Target, translation initiation factor 6 from a Thermoplasmata archaeon: MPVGRALFGGSPYLGVHLRATDSAAILPPSTPAALQHEVERLLGVRAHRTTVCDSELVGPLLAMNSNGAVVGDTIDVVERAVLERIVPVVVIRARQNALGNNLLANDHGALAHPELSDVAIGKIAEALGVPVHRGTLGGLGTVGMAGLATNRGVVVHPKATEHEVAFAGEVLGVPVHRSTANFGVPVVGACAIANSRAFITGRPTTPVEISHLQEGLAIFD

Starting binder, a nanobody (VHH): EVQLVESGGGLVQPGGSLRLSCAASGRFFRALPAAWFRQAPGQEREFVAGIGTLRDSTLYADSVRGRFTNSRDNSKNTLYLQMNSLRAEDTAVYYCAAAYSVEISRLPPPSSFDYWGQGTLVTVSS

In silico complex, binder last:
């Protein structure tokens, strides 16, 4: 079953602590070994342990795809070295500096917080190797938490408008579906991690929500 | 690092056609907004046509709308400018330009572009 349910130290917000792509997972150093093994088994990737910008909140602080990673300007040399073993790392100076909150990316495109500057957008596009366009999901600029994207599908905030859904699909190049996770939480990117092979969601996620996530991320038995 | 190389310029009579090509080096061409500029003798560089990275993001200067068609082929990393119904006032050196940070939804100034080709001369003369 390419579906997991988990807690991170009692928290159902896996996407706040973890980041994953089709080639790697990034976990904070405090991640329980059992959770690391589950991430590696389900997602089929090697996990790497590091803080980002001196924080264990890896999800909000890191945006990453197969081509590169973007982080804020407080990244230290040890953290950067861990990430550089996987992909090139680019430091972004921006007022909206929680780059994992503010970007929703795959290997086809990226949706970005509307307040990111043209300079930041250009650097992110060069770093991730994909077109980057500003948008919202459910009216939220924190698209990296309001959505959950893979190279096969995207799941977004249930209040995303028809325009937001269509635009996200055009930018990210894959089908987009609406759902919640963790028993009605609308910021699905905060609740779960995913790649093309599997997803792992917070334990309170209901069977109906799991069915919607499976359809939206194109993850089937 | 992106490198741009234009080709296809030459001498043509009024009413004729030319197709310019701009070959780009680099892995991420499809992520790269691009444009054509031109510079006539004694004039400033002016925007001709631009193409973004999202569908329907083509922009034309008023002086060329309906006569020129901008396109790109991401599989060949090439930008094209098809120029039809050429006029003497189209005589110029044509430049290909690109930048990750430029928005092709308004007439962008030359200073918005980071990468430039060497130019190709188009002469329209009877």
């Amino acid at each position: 079953m390419p579906v997991g349910r988990a807690l991170f130290g009692g928290s159902p917000y896996l996407g706040v602590h973890l980041r994953a792509t089709d080639s790697a997972a990034i976990l904070p150093p405090s991640t329980p070994a059992a959770l690391q093994h589950e991430v590696e088994r389900l997602l089929g990737v090697r996990a790497h342990r590091t803080t980002v910008c001196d924080s264990e909140l890896v999800g909000p602080l890191l945006a990453m795809n197969s081509n590169g990673a973007v982080v804020g300007d407080t990244i230290d040399v040890v953290e950067r070295a861990v990430l550089e073993r996987i992909v090139p790392v680019v430091v972004i100076r921006a007022r909206q500096n929680a780059l994992g909150n503010n970007l929703l990316a795959n290997d086809h495109g990226a949706l970005a917080h509307p307040e990111l500057s043209d300079v930041a957008i250009g650097k992110i596009a060069e770093a991730l190797g994909v077109p980057v366009h500003r948008g919202t999901l459910g009216g939220l600029g924190t698209v990296g938490m309001a959505g959950l994207a893979t190279n096969r599908g995207v799941v977004v905030h249930p209040k995303a408008t028809e325009h937001e859904v269509a635009f996200a699909g055009e930018v990210l190049g894959v089908p987009v579906h609406r759902s919640t996770a963790n028993f009605g939480v609308p910021v699905v990117g905060a609740c779960a991690i995913a790649n093309s092979r599997a997803f792992i969601t917070g334990r309170p996620t209901t069977p109906v929500e799991i069915s919607h996530l499976q359809e939206g991320l194109a993850i089937f038995d | 690092e992106v490198q741009l190389v234009e080709s296809g310029g030459g001498l043509v009579q009024p009413g004729g056609s030319l197709r310019l090509s701009c070959a780009a080096s680099g892995r991420f061409f499809r992520a790269l907004p691009a444009a054509w500029f031109r510079q006539a003798p004694g004039q400033e560089r002016e925007f001709v046509a631009g193409i973004g990275t999202l569908r329907d993001s083509t922009l034309y200067a008023d002086s060329v709308r309906g006569r020129f068609t901008n396109s790109r082929d991401n599989s060949k990393n090439t930008l094209y400018l098809q120029m039809n119904s050429l006029r003497a006032e189209d005589t110029a050196v044509y430049y290909c330009a690109a930048a990750y940070s430029v928005e092709i939804s308004r007439l962008p100034p030359p200073s918005s572009f980071d990468y430039w080709g060497q130019g190709t001369l188009v002469t329209v003369s009877s």

Residues are numbered sequentially along each chain, without an antibody numbering scheme. The structures and binding effects described here are predictions, not measurements.

The site on the target combines a helical stretch from Asp118 to Glu126, a loop from Gly129 to Pro131, and a strand from Val132 to Arg134. Around these lie loop residues Asn67, Asp107 and His108, and helical residues Phe167, Glu170 and Val171.

The starting nanobody engages this surface with all three complementarity-determining regions (CDRs): through Phe28, Arg30 and Ala31 in CDR1, Thr53 and Leu54 in CDR2, and Tyr100 and Ser101 in CDR3. Each trial mutates the working design, the best so far, and is judged against it.

## Trial 1: position 109

Predicted binding with serine in place of Pro109 falls far behind that of the starting design. This CDR3 proline has no steady contact with the target, yet the variant yields no reliable model of the complex. Proline restricts the backbone, so it may hold the loop in a useful shape.

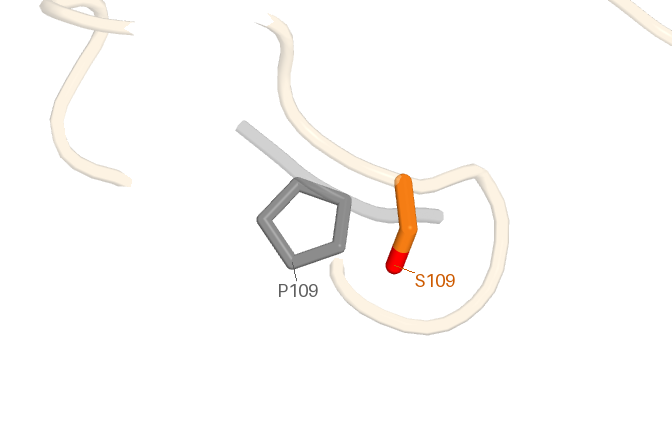
Serine in place of Pro109, with no target residue near enough to draw; close-ups show the old side chain in gray, the new in orange and target residues in blue. These views use one predicted model apiece and draw its polar contacts as dashes; the text goes by what most predictions agree on, which may be fewer bonds.

## Trial 2: position 101

For leucine in place of Ser101, the prediction is much worse. The CDR3 serine rests against the target's Asp118, whereas the leucine variant cannot be placed with confidence. A bulky hydrocarbon is probably ill suited to a close position beside a carboxylate.

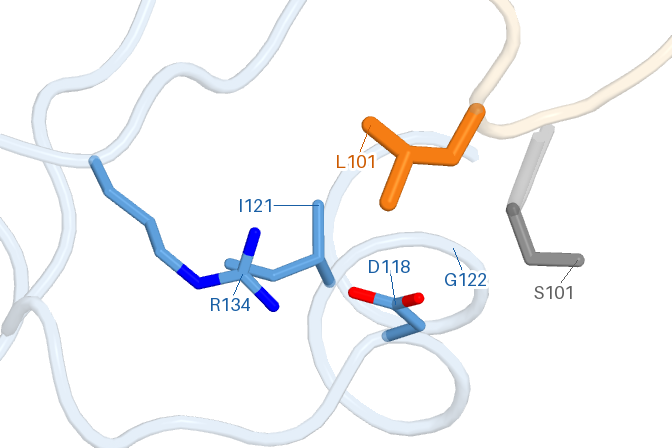
Leucine in place of Ser101, with target residues Asp118, Ile121, Gly122 and Arg134.

## Trial 3: position 28

The binder with glutamine in place of Phe28 should bind far less tightly than the working design. The CDR1 ring lies against the target's Asn67 and Gly129, and with glutamine no dependable binding arrangement emerges. Glycine leaves its backbone exposed, a surface that a flat ring may cover better than a flexible amide.

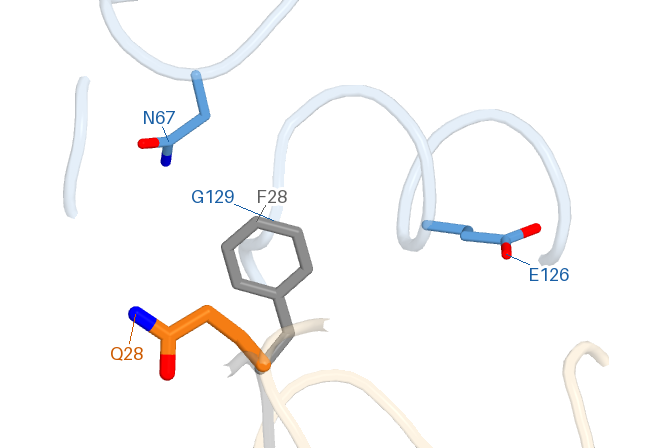
Glutamine in place of Phe28, with target residues Asn67, Glu126 and Gly129.

## Trial 4: position 113

With leucine in place of Phe113, predicted binding surpasses that of the working design. Neither side chain maintains contact with the target from this CDR3 position. Elsewhere, the binder's Phe28 gains packing against the target's Glu126, and its Arg55 against Glu170, suggesting that the smaller residue lets the loops settle differently. The mutation is carried forward.

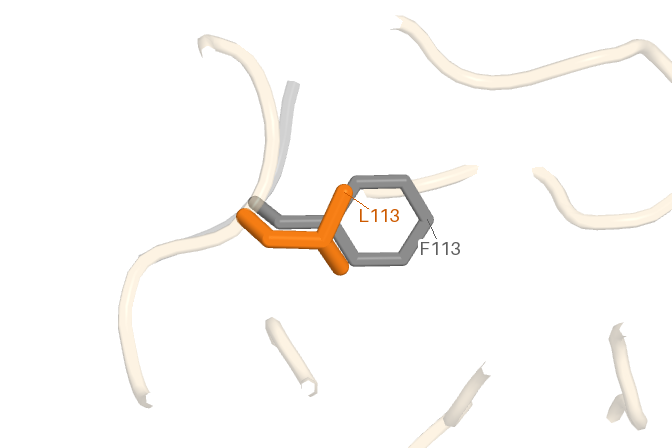
Leucine in place of Phe113, with no target residue within drawing range.

## Trial 5: positions 33 and 56

For threonine in place of Pro33 together with asparagine in place of Asp56, the prediction is better. Neither the CDR1 position nor the CDR2 position touches the target steadily, before or after. The binder's Ser101 gains a hydrogen bond to the backbone of target Val132, while its Phe28 loses the contact with Glu126.

Freeing the CDR1 backbone could help, as could removing a negative charge when the site carries several acidic residues, but the two effects cannot be separated. Both mutations join the working design.

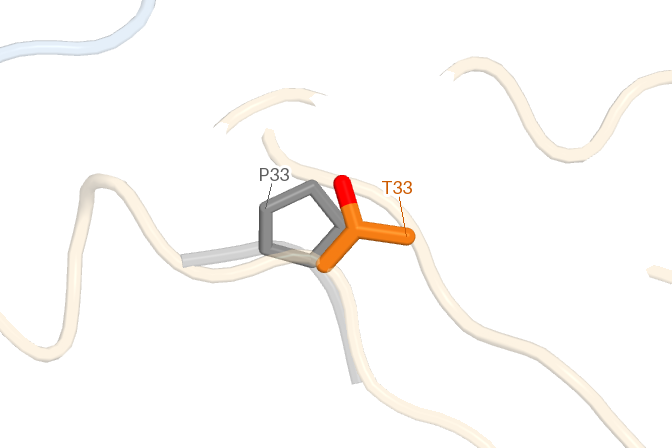
Threonine in place of Pro33, with no target residue close enough to appear.

## Trial 6: positions 30 and 115

A binder with tyrosine in place of Arg30 and isoleucine in place of Tyr115 is expected to bind much more weakly than the working design. Arg30 hydrogen-bonds to the backbone of the target's His108 and packs against Pro131, while Tyr115, in CDR3, only grazes the target's Glu126. The double variant has no trustworthy bound model. Arginine has more contact to lose, although this trial alone cannot assign the cost.

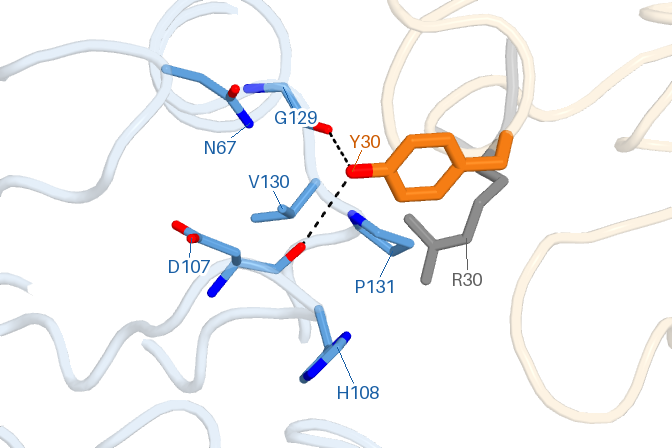
Tyrosine in place of Arg30, with target residues Asn67, Asp107, His108, Gly129, Val130 and Pro131.

## Trial 7: positions 54 and 100

Modelled binding with methionine in place of Leu54 and proline in place of Tyr100 trails that of the working design by a wide margin. Methionine keeps leucine's contacts with the target's His133, Phe167 and Glu170. Tyrosine spans the target's Gly122, Ala125 and Glu126, but proline reaches only Gly122.

The binder's Glu103 gains a salt bridge to target Arg134, and its Tyr115 a hydrogen bond to Glu126, without making up the deficit. Reduced coverage of the helix is a plausible cause, though methionine may also contribute.

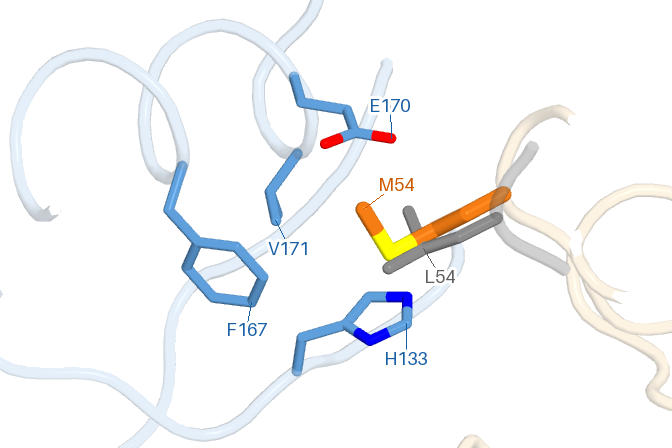
Methionine in place of Leu54, with target residues His133, Phe167, Glu170 and Val171.

## Trial 8: position 53

For valine in place of Thr53, the computed outcome is much worse. The CDR2 threonine packs against the target's Pro131 and hydrogen-bonds to His133; the valine variant finds no convincing position on the target. Valine has nearly the same shape but a methyl where threonine has a hydroxyl, which points to the hydrogen bond as the important feature.

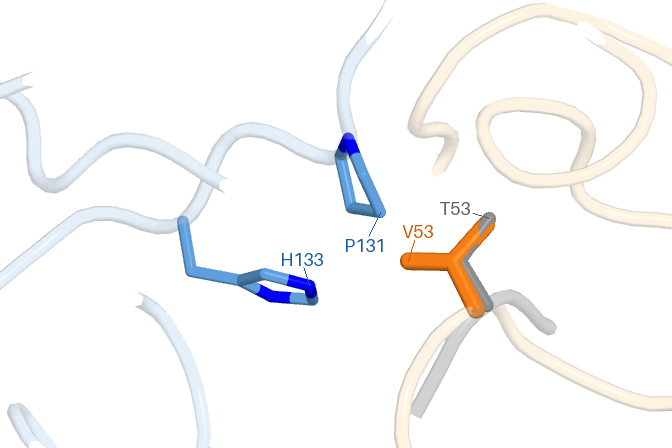
Valine in place of Thr53, with target residues Pro131 and His133.

## Trial 9: positions 54 and 100

With glycine in place of Leu54 and histidine in place of Tyr100, the binder should hold the target far less well than the working design does. No reliable complex is obtained. Glycine removes the side chain that meets the target's His133, Phe167 and Glu170, and histidine offers the helix a smaller, more polar ring. Either change, or both, could be responsible.

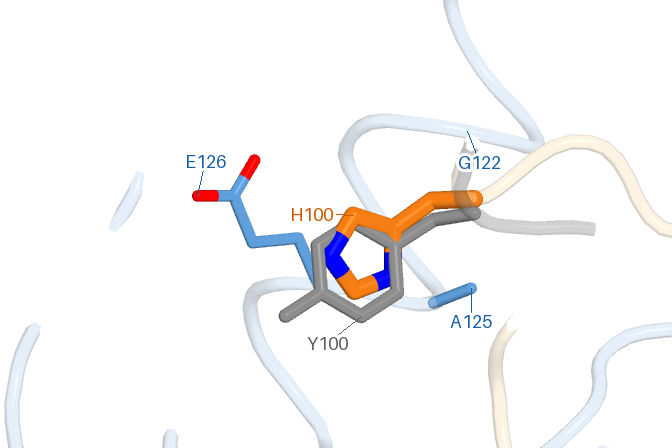
Histidine in place of Tyr100, with target residues Gly122, Ala125 and Glu126.

## Trial 10: position 100

Predicted binding with threonine in place of Tyr100 falls well short of that of the working design. This single change leaves the binder's placement uncertain. Threonine retains a hydroxyl but is probably too short to cover the target's Gly122, Ala125 and Glu126, whose two small residues leave room for a broad ring.

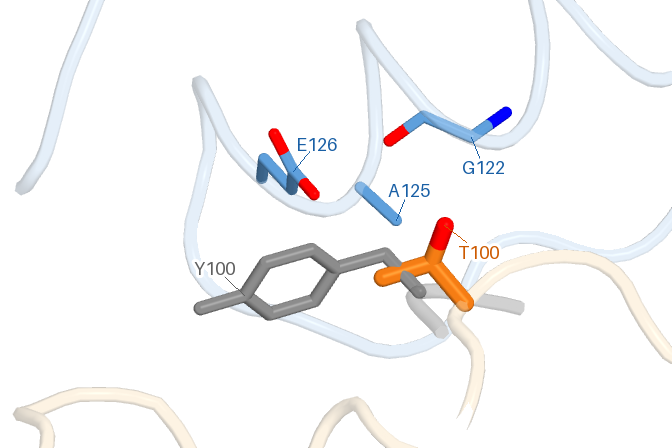
Threonine in place of Tyr100, with target residues Gly122, Ala125 and Glu126.

## Trial 11: position 30

For tyrosine in place of Arg30, now alone, the prediction is again much worse. Tyrosine packs against the target's Gly129, Val130 and Pro131 and hydrogen-bonds to the Gly129 backbone, but arginine's bond to the His108 backbone is gone. The new contacts apparently cannot replace the reach and charge of arginine. This mutation could by itself account for the poor outcome of trial 6.

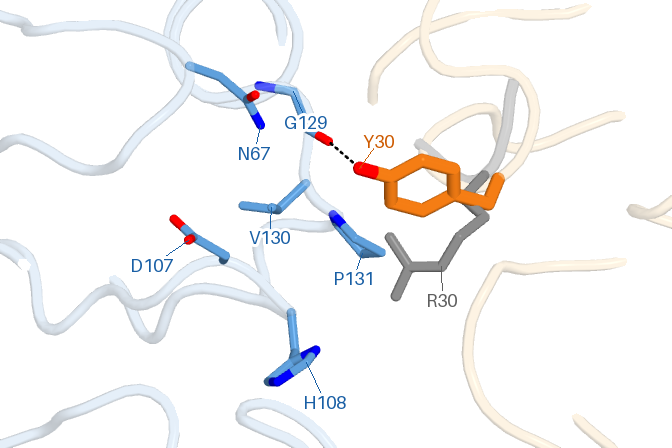
Tyrosine in place of Arg30, with target residues Asn67, Asp107, His108, Gly129, Val130 and Pro131.

## Trial 12: position 28

Glutamine in place of Phe28, retried on the current working design, should weaken binding greatly. This time a bound arrangement emerges, in which glutamine touches the target's Gly129 and hydrogen-bonds to the Glu126 backbone but leaves Asn67. The binder's Arg30 gains a bond to the backbone of target Asp107, while its Ser101 loses the one to Val132. As in trial 3, an amide seems a poor substitute for the ring.

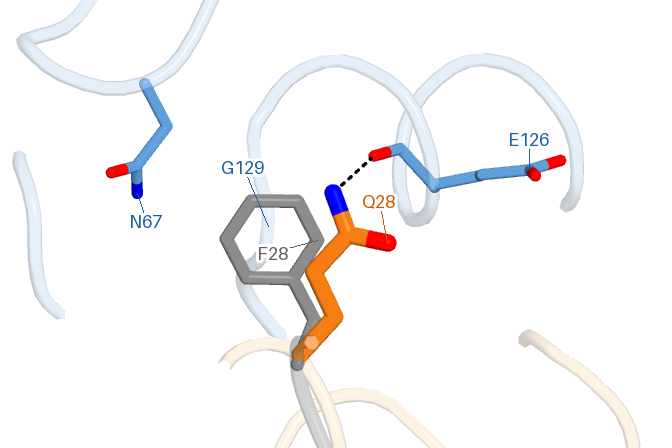
Glutamine in place of Phe28, with target residues Asn67, Glu126 and Gly129.

## Trial 13: position 115

Computed binding with phenylalanine in place of Tyr115 resembles that of the working design. Removing the hydroxyl ends the marginal contact with the target's Glu126, which therefore appears to contribute little. Tyrosine is retained.

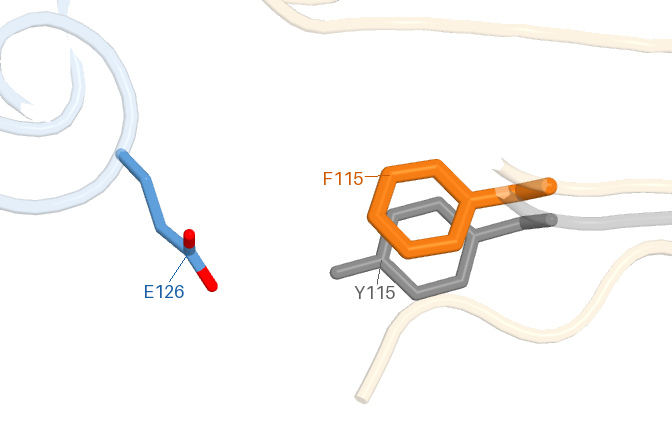
Phenylalanine in place of Tyr115, with target residue Glu126.

## Trial 14: position 100

For tryptophan in place of Tyr100, the prediction is better. Tryptophan no longer packs against the target's Ala125, but keeps Gly122 and Glu126 and adds a hydrogen bond to the latter. The binder's Glu103 also forms a salt bridge with target Arg134.

That bridge accompanied a poor result in trial 7, so it is not sufficient in itself. The likelier advantage is a broad ring that also carries a well-placed hydrogen-bond donor. The mutation is carried forward.

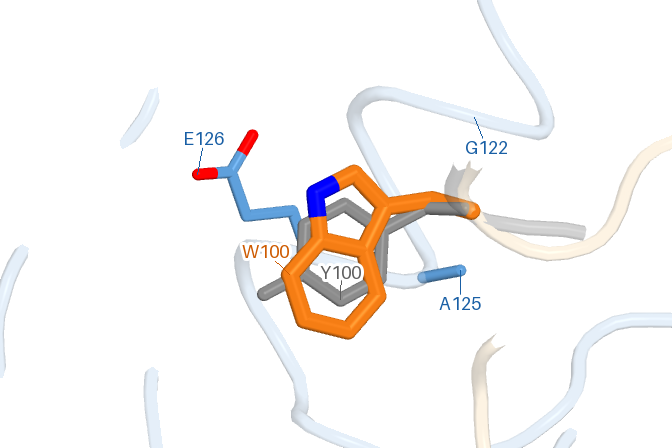
Tryptophan in place of Tyr100, with target residues Gly122, Ala125 and Glu126.

## Trial 15: position 28

The binder with tyrosine in place of Phe28 should bind about as tightly as the working design. Both rings lie against the target's Asn67 and Gly129, and the hydroxyl brings no new contact. Set beside the glutamine results, this suggests that the aromatic surface is what matters. Phenylalanine stays.

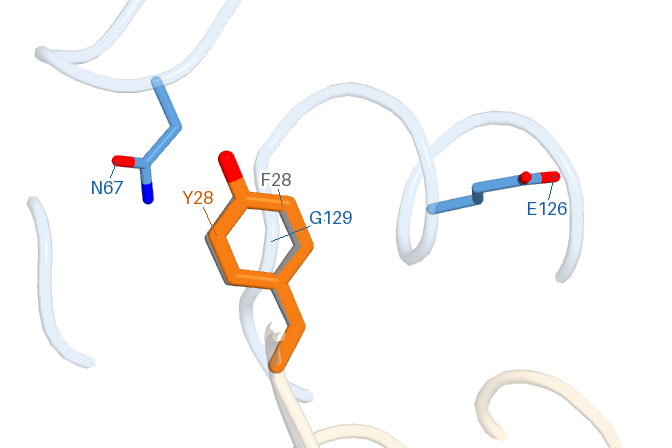
Tyrosine in place of Phe28, with target residues Asn67, Glu126 and Gly129.

## The final design and its site

The best design overall is that of trial 14: EVQLVESGGGLVQPGGSLRLSCAASGRFFRALTAAWFRQAPGQEREFVAGIGTLRNSTLYADSVRGRFTNSRDNSKNTLYLQMNSLRAEDTAVYYCAAAWSVEISRLPPPSSLDYWGQGTLVTVSS

It carries Thr33, Asn56, Trp100 and Leu113, and is predicted to bind far better than the starting nanobody, with a confidently modelled interface. Of these four residues, only Trp100 steadily contacts the target.

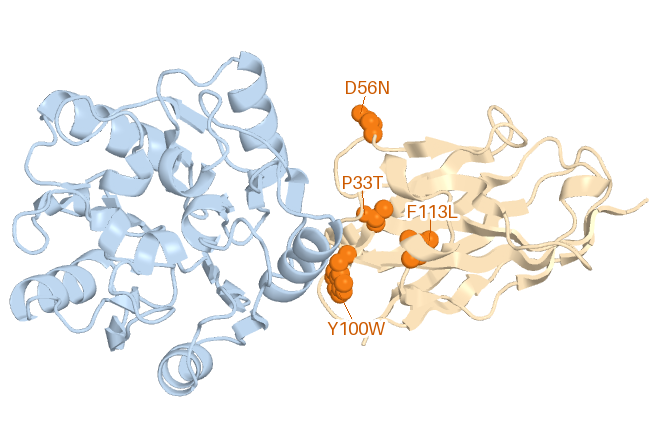
The final complex, with the target in pale blue, the binder in pale orange and side chains that differ from the start as orange spheres.

The predictions favor aromatic rings at two binder positions: phenylalanine or tyrosine at 28, against the target's Asn67 and Gly129, and tryptophan at 100, against Gly122 and Glu126. They also favor three hydrogen-bonding residues: arginine at 30 for the target's His108 backbone, threonine at 53 for His133, and a small serine at 101 for the Val132 backbone.

In the final model, the binder's Ala31 covers target Val130 and Pro131, and its Leu54 meets His133, Phe167, Glu170 and Val171. Salt bridges join its Glu103 to target Arg134 and its Arg106 to Asp118. None of these four binder residues is tested in isolation.

The predictions argue against replacing either ring with a smaller polar side chain, exchanging Arg30 for tyrosine, or putting a purely hydrophobic residue at 53 or 101. Away from direct contact, they favor keeping Pro109 and adopting Leu113 and the Thr33 and Asn56 pair, probably in part for how these residues shape the binding loops.